# Side-chain substitutions in a nanobody designed against a RelE/ParE family toxin

The target is a type II toxin-antitoxin system RelE/ParE family toxin from Micrococcales, or possibly one domain of it: MTTNQNWDVQVLPTAAKTMKKLDPQVLRRIRKDINQLRTVEEPWKACKALSGPLAGYWRRRVGDYRLIMYFERNQLVIVLTDVGHRSSIYS

The starting binder is a nanobody (VHH) of 121 residues: DVQLQESGGGSVQAGGSLTLSCTASGLTYRIYNMGWYRQAPGKERELIATISHNGYTEYKDSVQGRFIITRDNTGDNTKSTVTLQMNRLKPEDTAVYYCNTFDIVTLKQTWGQGTRVTVSS

This is the structural model for those sequences.
């Protein structure tokens, strides 16, 4: 018997505010990508680990946007901390 | 505003140990990374250890295995204390050490006043 991973997703207020302002087509692409990520057993392996002052956070790209997140691994939660256009300072 | 109180610096012989402590207060229940930087005379300030709000750590190669960062948050999340245990100290570890908070959402930083560590041969 096989059970797929199904990570819960929490969106912090700053990321939620940004997502509310996005073009609906862009938001749909981002939501679709997040829904795919929820099914991955180790979602951090499908993201870029950040370093230095941002150690402990991961980046994932969706089109011209970057998603910043961390993981509560014991509780199986992905926490989306920020959503930004790729011209933001996360590079 | 976040305020930082550092302690624990001083002088030690090479091979010795020191523990630095930093308490951040005035936290607004936002997510902060905390870390330690150091600056030797004539050099740029360098990041040596980072700890995330949920305990993820990263170290500069030159201190990996000798320095240990730990973090304890108060239950009401208004304060965080980080500790840097520095073992097998070398003269090249001599520097002013700065505690730092890094708001991972706003990217705003707050710096401690600095604490001096001197390692004599």
């Amino acid at each position: 018997m096989t059970t797929n991973q199904n990570w819960d997703v929490q969106v912090l207020p700053t990321a939620a505010k940004t997502m509310k302002k996005l073009d609906p087509q862009v938001l749909r692409r981002i939501r679709k990508d997040i829904n795919q990520l929820r099914t991955v057993e180790e979602p951090w392996k499908a993201c870029k680990a950040l370093s230095g002052p941002l150690a402990g956070y991961w980046r994932r790209r969706v089109g011209d946007y970057r998603l910043i997140m961390y993981f509560e691994r014991n509780q199986l939660v992905i926490v989306l901390t920020d959503v930004g256009h790729r011209s933001s300072i996360y590079s | 505003d976040v305020q930082l109180q550092e302690s624990g610096g001083g002088s030690v012989q090479a091979g010795g140990s020191l523990t630095l402590s930093c308490t951040a207060s005035g936290l607004t229940y936002r997510i902060y990374n905390m870390g330690w930087y150091r600056q030797a005379p004539g050099k740029e300030r360098e990041l040596i250890a980072t700890i995330s709000h949920n305990g993820y750590t990263e170290y500069k190669d030159s201190v990996q295995g000798r320095f240990i960062i730990t973090r304890d948050n108060t239950g009401d999340n208004t304060k965080s204390t980080v500790t840097l245990q520095m073992n097998r100290l070398k003269p090249e570890d001599t520097a002013v050490y700065y505690c730092n908070t890094f708001d991972i959402v706003t990217l705003k930083q707050t710096w401690g006043q600095g604490t001096r560590v001197t390692v004599s041969s």

The site centres on the target loop from Ser51 to Tyr57 and the strands carrying Tyr70, Glu72 and Val79 to Gly84. Target Leu12, Thr14 and Ser88 to Tyr90 complete it. All three of the nanobody's binding loops (CDRs) make contact at the start.

Every structure and every effect on binding described here is predicted by computation, not measured. Numbering is sequential along each chain and follows no antibody scheme. All substitutions are in the binder, and each round is compared with the working design, the best so far.

## Round 1

The first variant has valine in place of Ile31, phenylalanine in place of His53, tyrosine in place of Glu58 and arginine in place of Leu107. It is a better predicted binder and becomes the working design.

Phe53 still lies against target Tyr70 but loses histidine's hydrogen bonds, and Tyr58 rests on target Gly52 without glutamate's backbone hydrogen bond. Val31 and Arg107 only graze the surface. Elsewhere, binder Arg30 gains a salt bridge to target Glu72, and binder Tyr56 a hydrogen bond to target Arg73. These new links may outweigh the losses, though no single substitution can be credited.

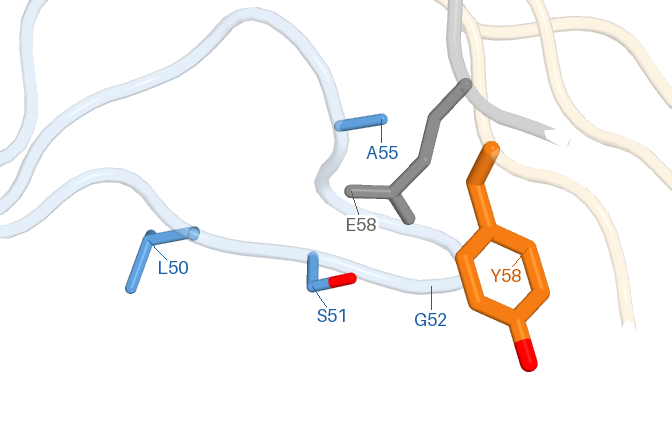
Tyrosine in place of Glu58 near target Ser51, Gly52 and Ala55, with the old side chain gray, the new one orange and target residues blue. Here and below, any dashes link polar atoms that lie close in one sampled model; only those that persist from model to model count as bonds in the text.

## Round 2

With phenylalanine in place of Tyr56 and proline in place of Val105, the modelled interface improves, and both are carried forward.

Phe56 keeps the ring's contact with target Gly56 and Trp58, while the hydrogen bond to target Arg73 goes with the hydroxyl. Pro105 meets target Thr14 as valine did. Binder Val31 now settles against target Leu12, and binder Asn33 against target Tyr57, suggesting a closer fit for CDR1.

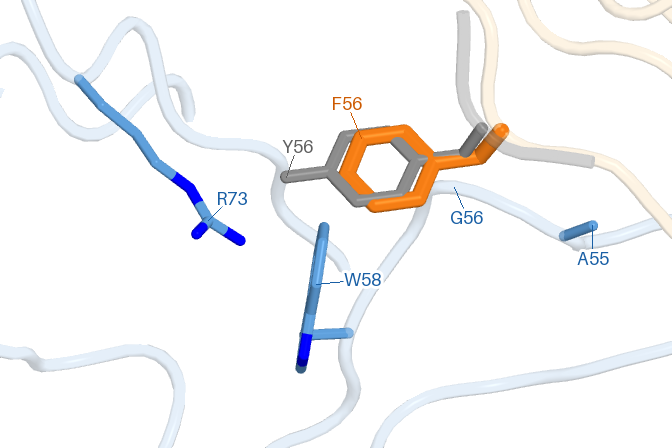
Phenylalanine in place of Tyr56, beside target Gly56, Trp58 and Arg73.

## Round 3

Aspartate in place of Asn33, together with methionine in place of Phe56, is computed to be strongly unfavorable.

The variant has no reliably predicted position on the target. In the working design, Asn33 hydrogen-bonds to the backbone of target Pro53 and Ala55. Aspartate has a similar shape but cannot donate hydrogen bonds to backbone carbonyls, a plausible cause, although the loss of the Phe56 ring may contribute.

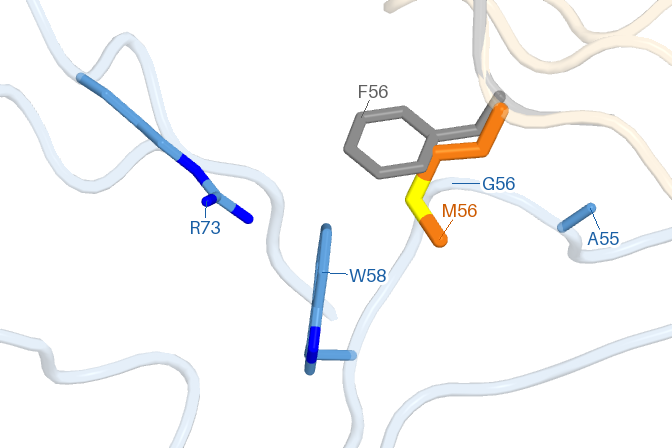
Methionine in place of Phe56, laid onto the earlier pose near target Gly56, Trp58 and Arg73.

## Round 4

This round puts phenylalanine in place of Tyr29 and leucine in place of Arg107. Computed binding goes down sharply.

In the working design, Arg107 now forms a salt bridge with target Asp82, hydrogen-bonds to the backbone of target Ser88 and lies along target Ile89. Leucine offers only nonpolar contact, with target Ile89 and Tyr90. Binder Arg30 also loses its salt bridge. Neither residue at position 29 touches the target consistently, so any effect there is probably indirect.

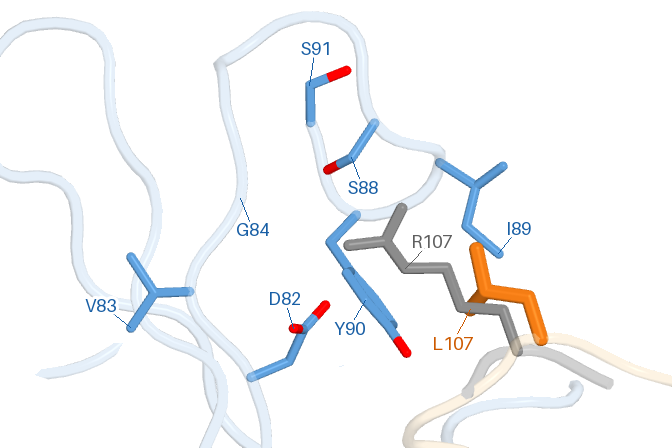
Leucine in place of Arg107, near target Asp82, Ser88, Ile89 and Tyr90.

## Round 5

Histidine in place of Phe53 and leucine in place of Arg107, both starting residues, give a poorer predicted binder.

His53 stays against target Tyr70 and regains a hydrogen bond to target Tyr57. Leu107 merely brushes target Tyr90. The recovered hydrogen bond apparently does not make up for arginine's lost links to target Asp82 and Ser88.

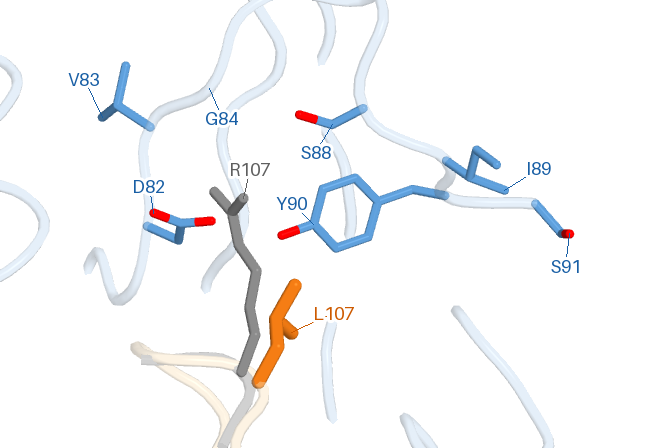
Leucine in place of Arg107, with target Asp82 and Ser88 to Tyr90.

## Round 6

The substitutions are phenylalanine in place of Tyr32, valine in place of Asn33, glutamate in place of Pro105 and phenylalanine in place of Arg107. The modelled interface deteriorates severely.

No dependable binding arrangement emerges. Nonpolar side chains at 33 and 107 cannot reproduce the polar links to the target backbone and target Asp82, and Glu105 may bring an unwelcome negative charge near that aspartate. These effects cannot be separated.

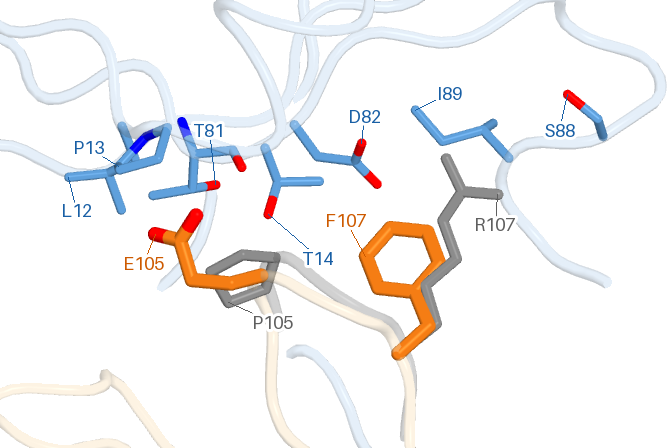
Phenylalanine in place of Arg107 and glutamate in place of Pro105, laid onto the earlier pose near target Thr14, Asp82 and Ser88.

## Round 7

With tryptophan in place of Val31 and asparagine in place of Tyr58, computed binding goes up. Both enter the working design.

Valine reached target Leu12 and Tyr70, whereas the broad indole ring also covers target Tyr57, Val79 and Thr81. Asn58 hydrogen-bonds to the backbone of target Gly52 and fits against target Ala55. Binder Asn54 gains a hydrogen bond to target Tyr70, while binder Phe56 leaves target Trp58. Filling a largely hydrophobic patch and satisfying an exposed backbone group could both contribute.

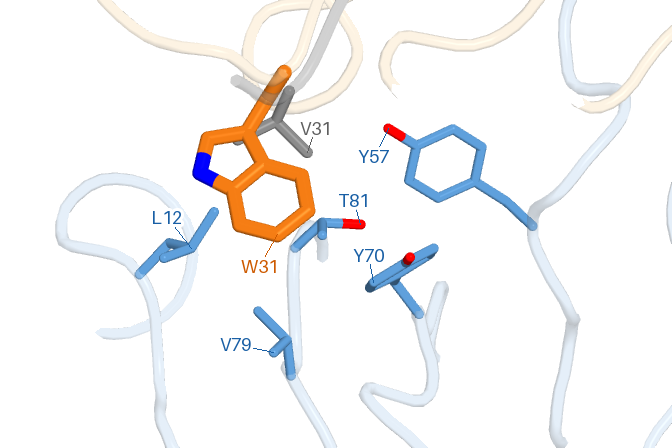
Tryptophan in place of Val31, among target Leu12, Tyr57, Tyr70, Val79 and Thr81.

## Round 8

This variant carries tyrosine in place of Phe53, tyrosine in place of Pro105, asparagine in place of Thr106 and valine in place of Arg107. It is a much poorer predicted binder.

Its placement on the target is uncertain. Pro105 and Thr106 had little contact to lose, but valine cannot maintain the salt bridge from 107 to target Asp82. Replacing proline may also loosen CDR3.

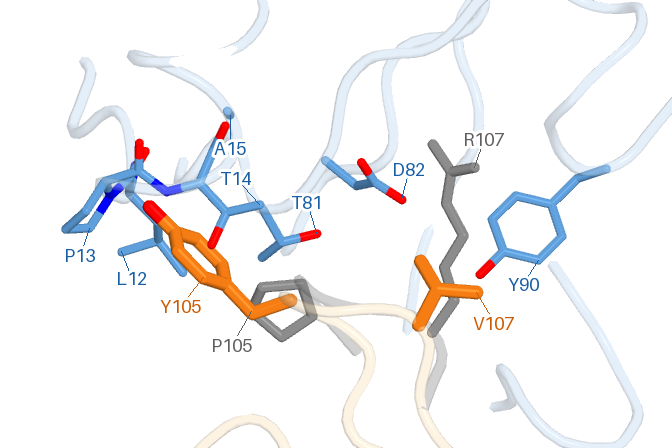
Valine in place of Arg107 and tyrosine in place of Pro105, laid onto the earlier pose near target Leu12, Thr14 and Asp82.

## Round 9

Computed binding falls steeply with arginine in place of Asn33 and valine in place of Pro105.

The model finds no convincing complex. Valine occupied position 105 in earlier, well-defined complexes, so suspicion falls on Arg33. It can donate hydrogen bonds but is probably too long for asparagine's place against the backbone of target Pro53 and Ala55.

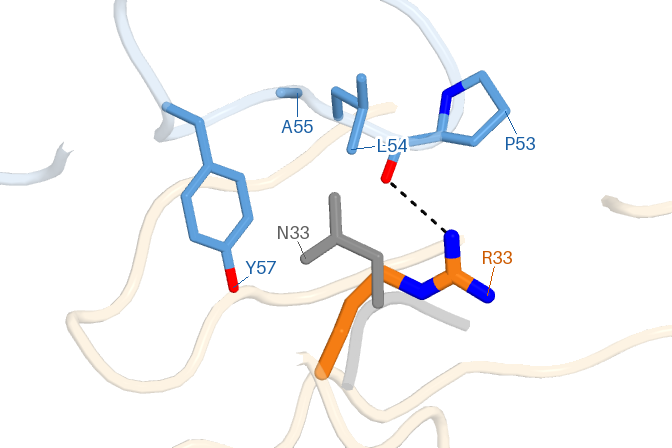
Arginine in place of Asn33, beside target Pro53, Leu54, Ala55 and Tyr57.

## Round 10

Asparagine in place of Ile104 and glutamate in place of Arg107 are together computed to be highly unfavorable.

The binder's position is left unresolved. Asn104 puts a polar group where isoleucine lay against target Tyr57, and Glu107 would face target Asp82 with a like charge. Either could destabilize the CDR3 contact.

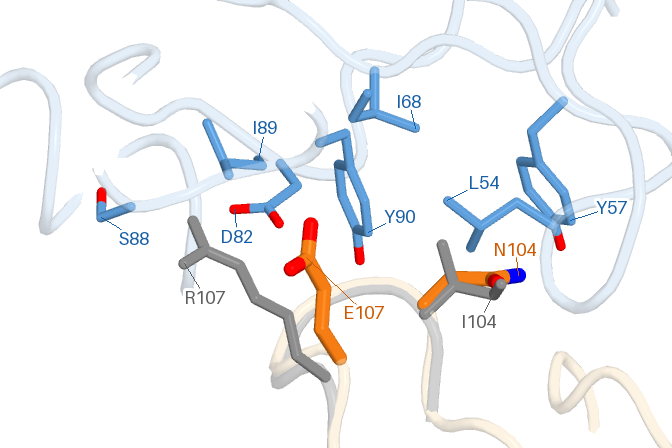
Asparagine in place of Ile104 and glutamate in place of Arg107, laid onto the earlier pose near target Tyr57 and Asp82.

## Round 11

With serine in place of Asn54 and glutamine in place of Ile104, the modelled interface deteriorates greatly.

Again no trustworthy pose results, this time with Arg107 intact. Serine may be too short to keep asparagine's hydrogen bond to target Tyr70, and glutamine's amide probably suits the surface of target Tyr57 less well than isoleucine's hydrocarbon.

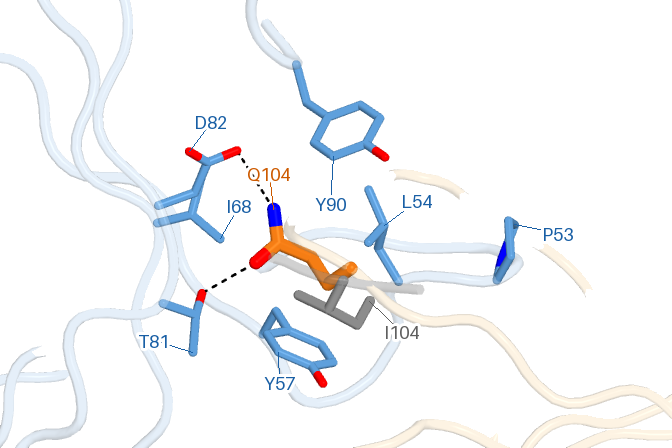
Glutamine in place of Ile104, near target Leu54, Tyr57 and Thr81.

## Round 12

Valine in place of Ser52 and isoleucine in place of Phe56 leave computed binding about the same, and the working design stands.

Position 52 skims the target loop with either side chain. Ile56 gives up phenylalanine's steady contact with target Ala55 and Gly56, and binder Asn58 loses its backbone hydrogen bond. Those contacts appear dispensable in this combination.

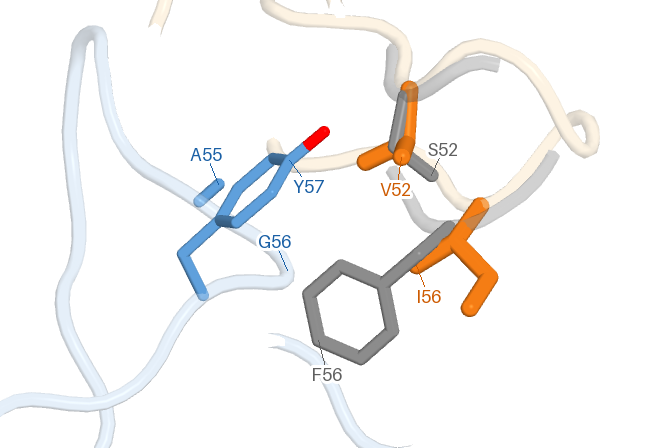
Valine in place of Ser52 and isoleucine in place of Phe56, beside target Ala55, Gly56 and Tyr57.

## Round 13

A much poorer predicted binder results from asparagine in place of Arg30 and phenylalanine in place of Ile104.

The complex cannot be modelled with confidence. Asparagine lacks the charge and reach for a salt bridge to target Glu72. Phenylalanine keeps position 104 hydrophobic but may be too bulky beside target Tyr57.

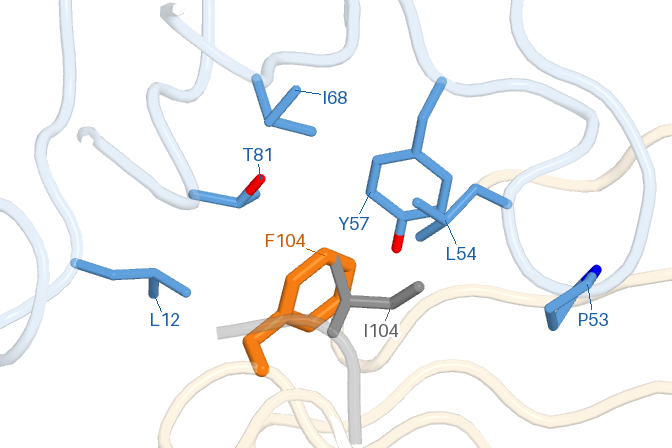
Phenylalanine in place of Ile104, near target Leu54, Tyr57, Ile68 and Thr81.

## Round 14

Here histidine is in place of both Asn33 and Arg107. Computed binding goes down by a wide margin.

No reliable pose remains. Histidine can form hydrogen bonds, but it is bulkier than the asparagine that met the target backbone. It is also shorter than arginine and mostly uncharged, making it an unlikely partner for target Asp82.

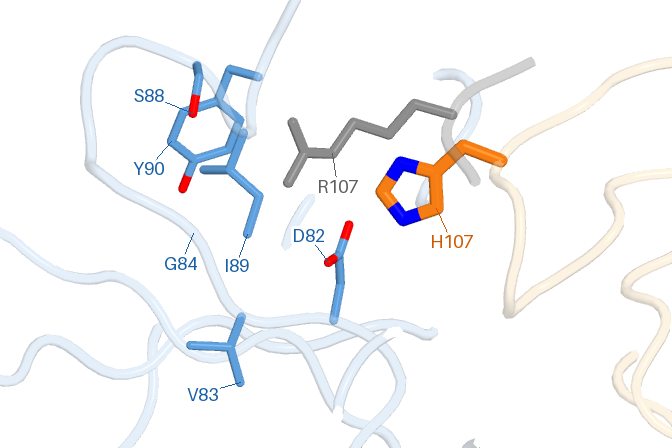
Histidine in place of Arg107, near target Asp82, Ser88 and Ile89.

## Round 15

The modelled interface deteriorates with tyrosine in place of Phe102 and glycine in place of Thr106.

Tyr102 still covers target Pro53 and Leu54 but loses phenylalanine's contact with target Tyr90. Gly106 gives up a marginal touch on target Thr14, and binder Asn58 loses its backbone hydrogen bond. The added hydroxyl may fit poorly, or glycine may make CDR3 too flexible.

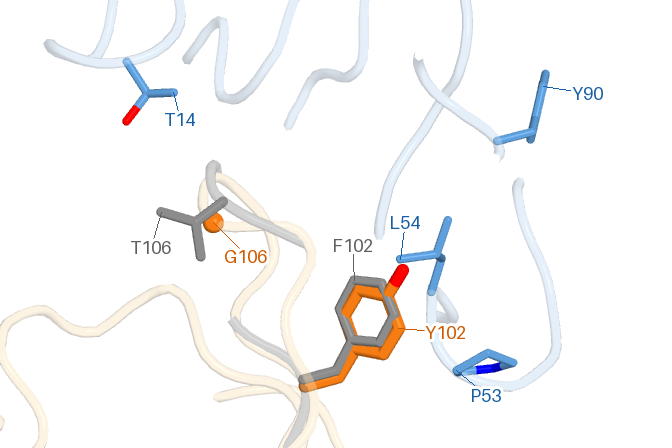
Tyrosine in place of Phe102 and glycine in place of Thr106, with target Thr14, Pro53, Leu54 and Tyr90.

## Round 16

This round combines glutamine in place of Arg30, glutamine in place of Phe56, leucine in place of Phe102 and valine in place of Ile104. The set is computed to be very unfavorable.

The binder has no well-defined position. The charge that paired with target Glu72 is gone, and both CDR3 side chains shrink where they met target Pro53, Leu54, Tyr57 and Tyr90. Round 12 suggests that losing the ring at 56 matters less.

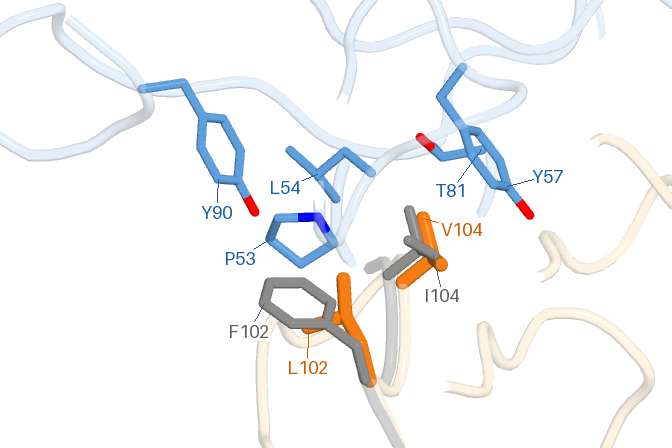
Valine in place of Ile104 and leucine in place of Phe102, laid onto the earlier pose near target Leu54, Tyr57 and Tyr90.

## Round 17

With histidine in place of Phe53 and alanine in place of Phe56, computed binding is essentially unchanged, and neither is adopted.

His53 lies against target Tyr70 as phenylalanine did. Ala56 scarcely reaches target Gly56, and binder Trp31 loses contact with target Thr81. Position 56 again looks tolerant, and the acceptance of His53 points to Leu107 as the likelier cost in round 5.

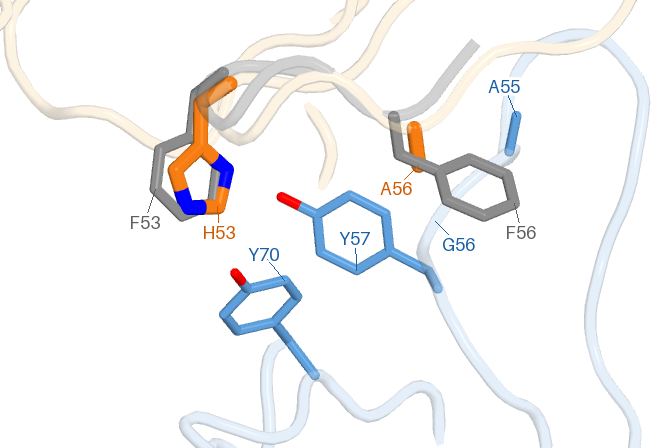
Histidine in place of Phe53 and alanine in place of Phe56, near target Ala55, Gly56 and Tyr70.

## Round 18

Methionine in place of Phe102 and valine in place of Ile104 make a far poorer predicted binder.

Met102 retains target Pro53 and Leu54 but not Tyr90, while Val104 touches target Leu54 and Tyr57. Binder Thr50 loses its hydrogen bond and packing with target Gly52. Both replacements are hydrophobic, so shape seems to matter in addition to nonpolar character.

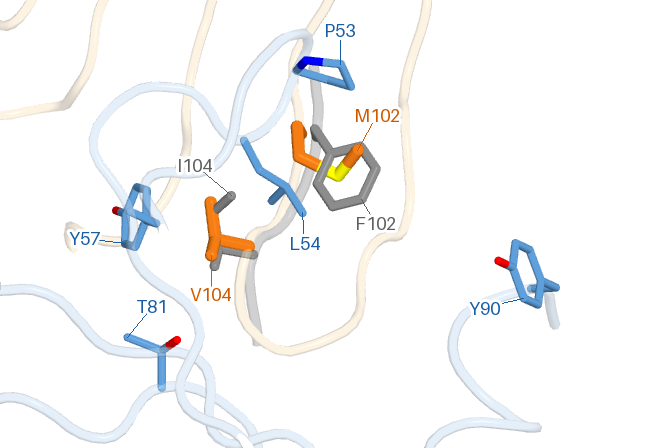
Valine in place of Ile104 and methionine in place of Phe102, beside target Pro53, Leu54, Tyr57 and Tyr90.

## Round 19

With tyrosine in place of Phe53 and phenylalanine in place of Ile104, computed binding drops markedly.

Tyr53 stays on target Tyr70. Phe104 extends beyond target Tyr57 to Leu54, Ile68, Thr81, Asp82 and Tyr90. However, binder Trp31 loses target Tyr57 and Thr81, and framework Leu47 loses target Pro53. The larger ring may gain its contacts by displacing other parts of the binder, though an effect of Tyr53 is not excluded.

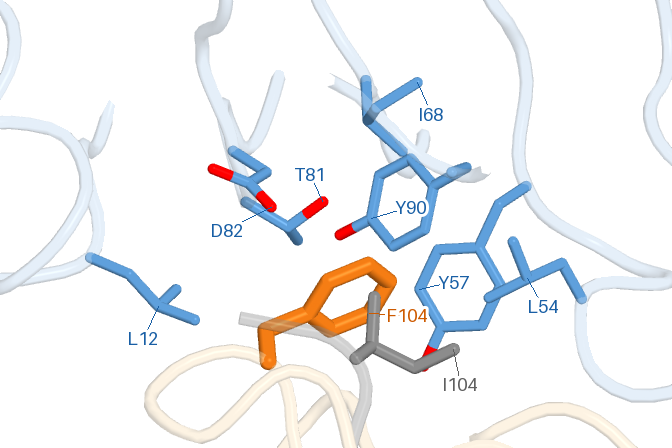
Phenylalanine in place of Ile104, among target Leu54, Tyr57, Ile68, Thr81, Asp82 and Tyr90.

## The best design and what the target favors

The best design overall comes from round 7: DVQLQESGGGSVQAGGSLTLSCTASGLTYRWYNMGWYRQAPGKERELIATISFNGFTNYKDSVQGRFIITRDNTGDNTKSTVTLQMNRLKPEDTAVYYCNTFDIPTRKQTWGQGTRVTVSS

It differs from the start at Trp31, Phe53, Phe56, Asn58, Pro105 and Arg107. It is a far better predicted binder, with a confidently modelled interface.

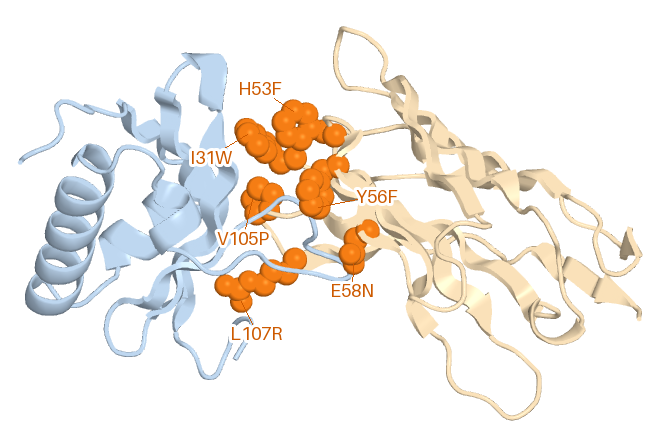
The whole final complex, with the target pale blue, the binder pale orange and side chains that differ from the start as orange spheres.

Because substitutions always came in groups, the preferences at single positions are inferences. The predictions favor a hydrophobic core in which binder Trp31 spans the patch around target Leu12, Tyr57 and Tyr70, binder Phe102 covers target Pro53, Leu54 and Tyr90, and binder Ile104 meets target Tyr57. They also favor compact polar side chains along the target loop's backbone, especially binder Asn33, supported by Thr50 and Asn58. Long, positive side chains at binder 30 and 107 pair with target Glu72 and Asp82. A ring at binder 53, phenylalanine or histidine, suits target Tyr70, while binder 52 and 56 appear to allow some variation.

The predictions argue against replacing Asn33, removing either arginine, exchanging Phe102, or making position 104 polar, smaller or bulkier. Extra contacts from one side chain are not favored when they come at the expense of its neighbours' fit.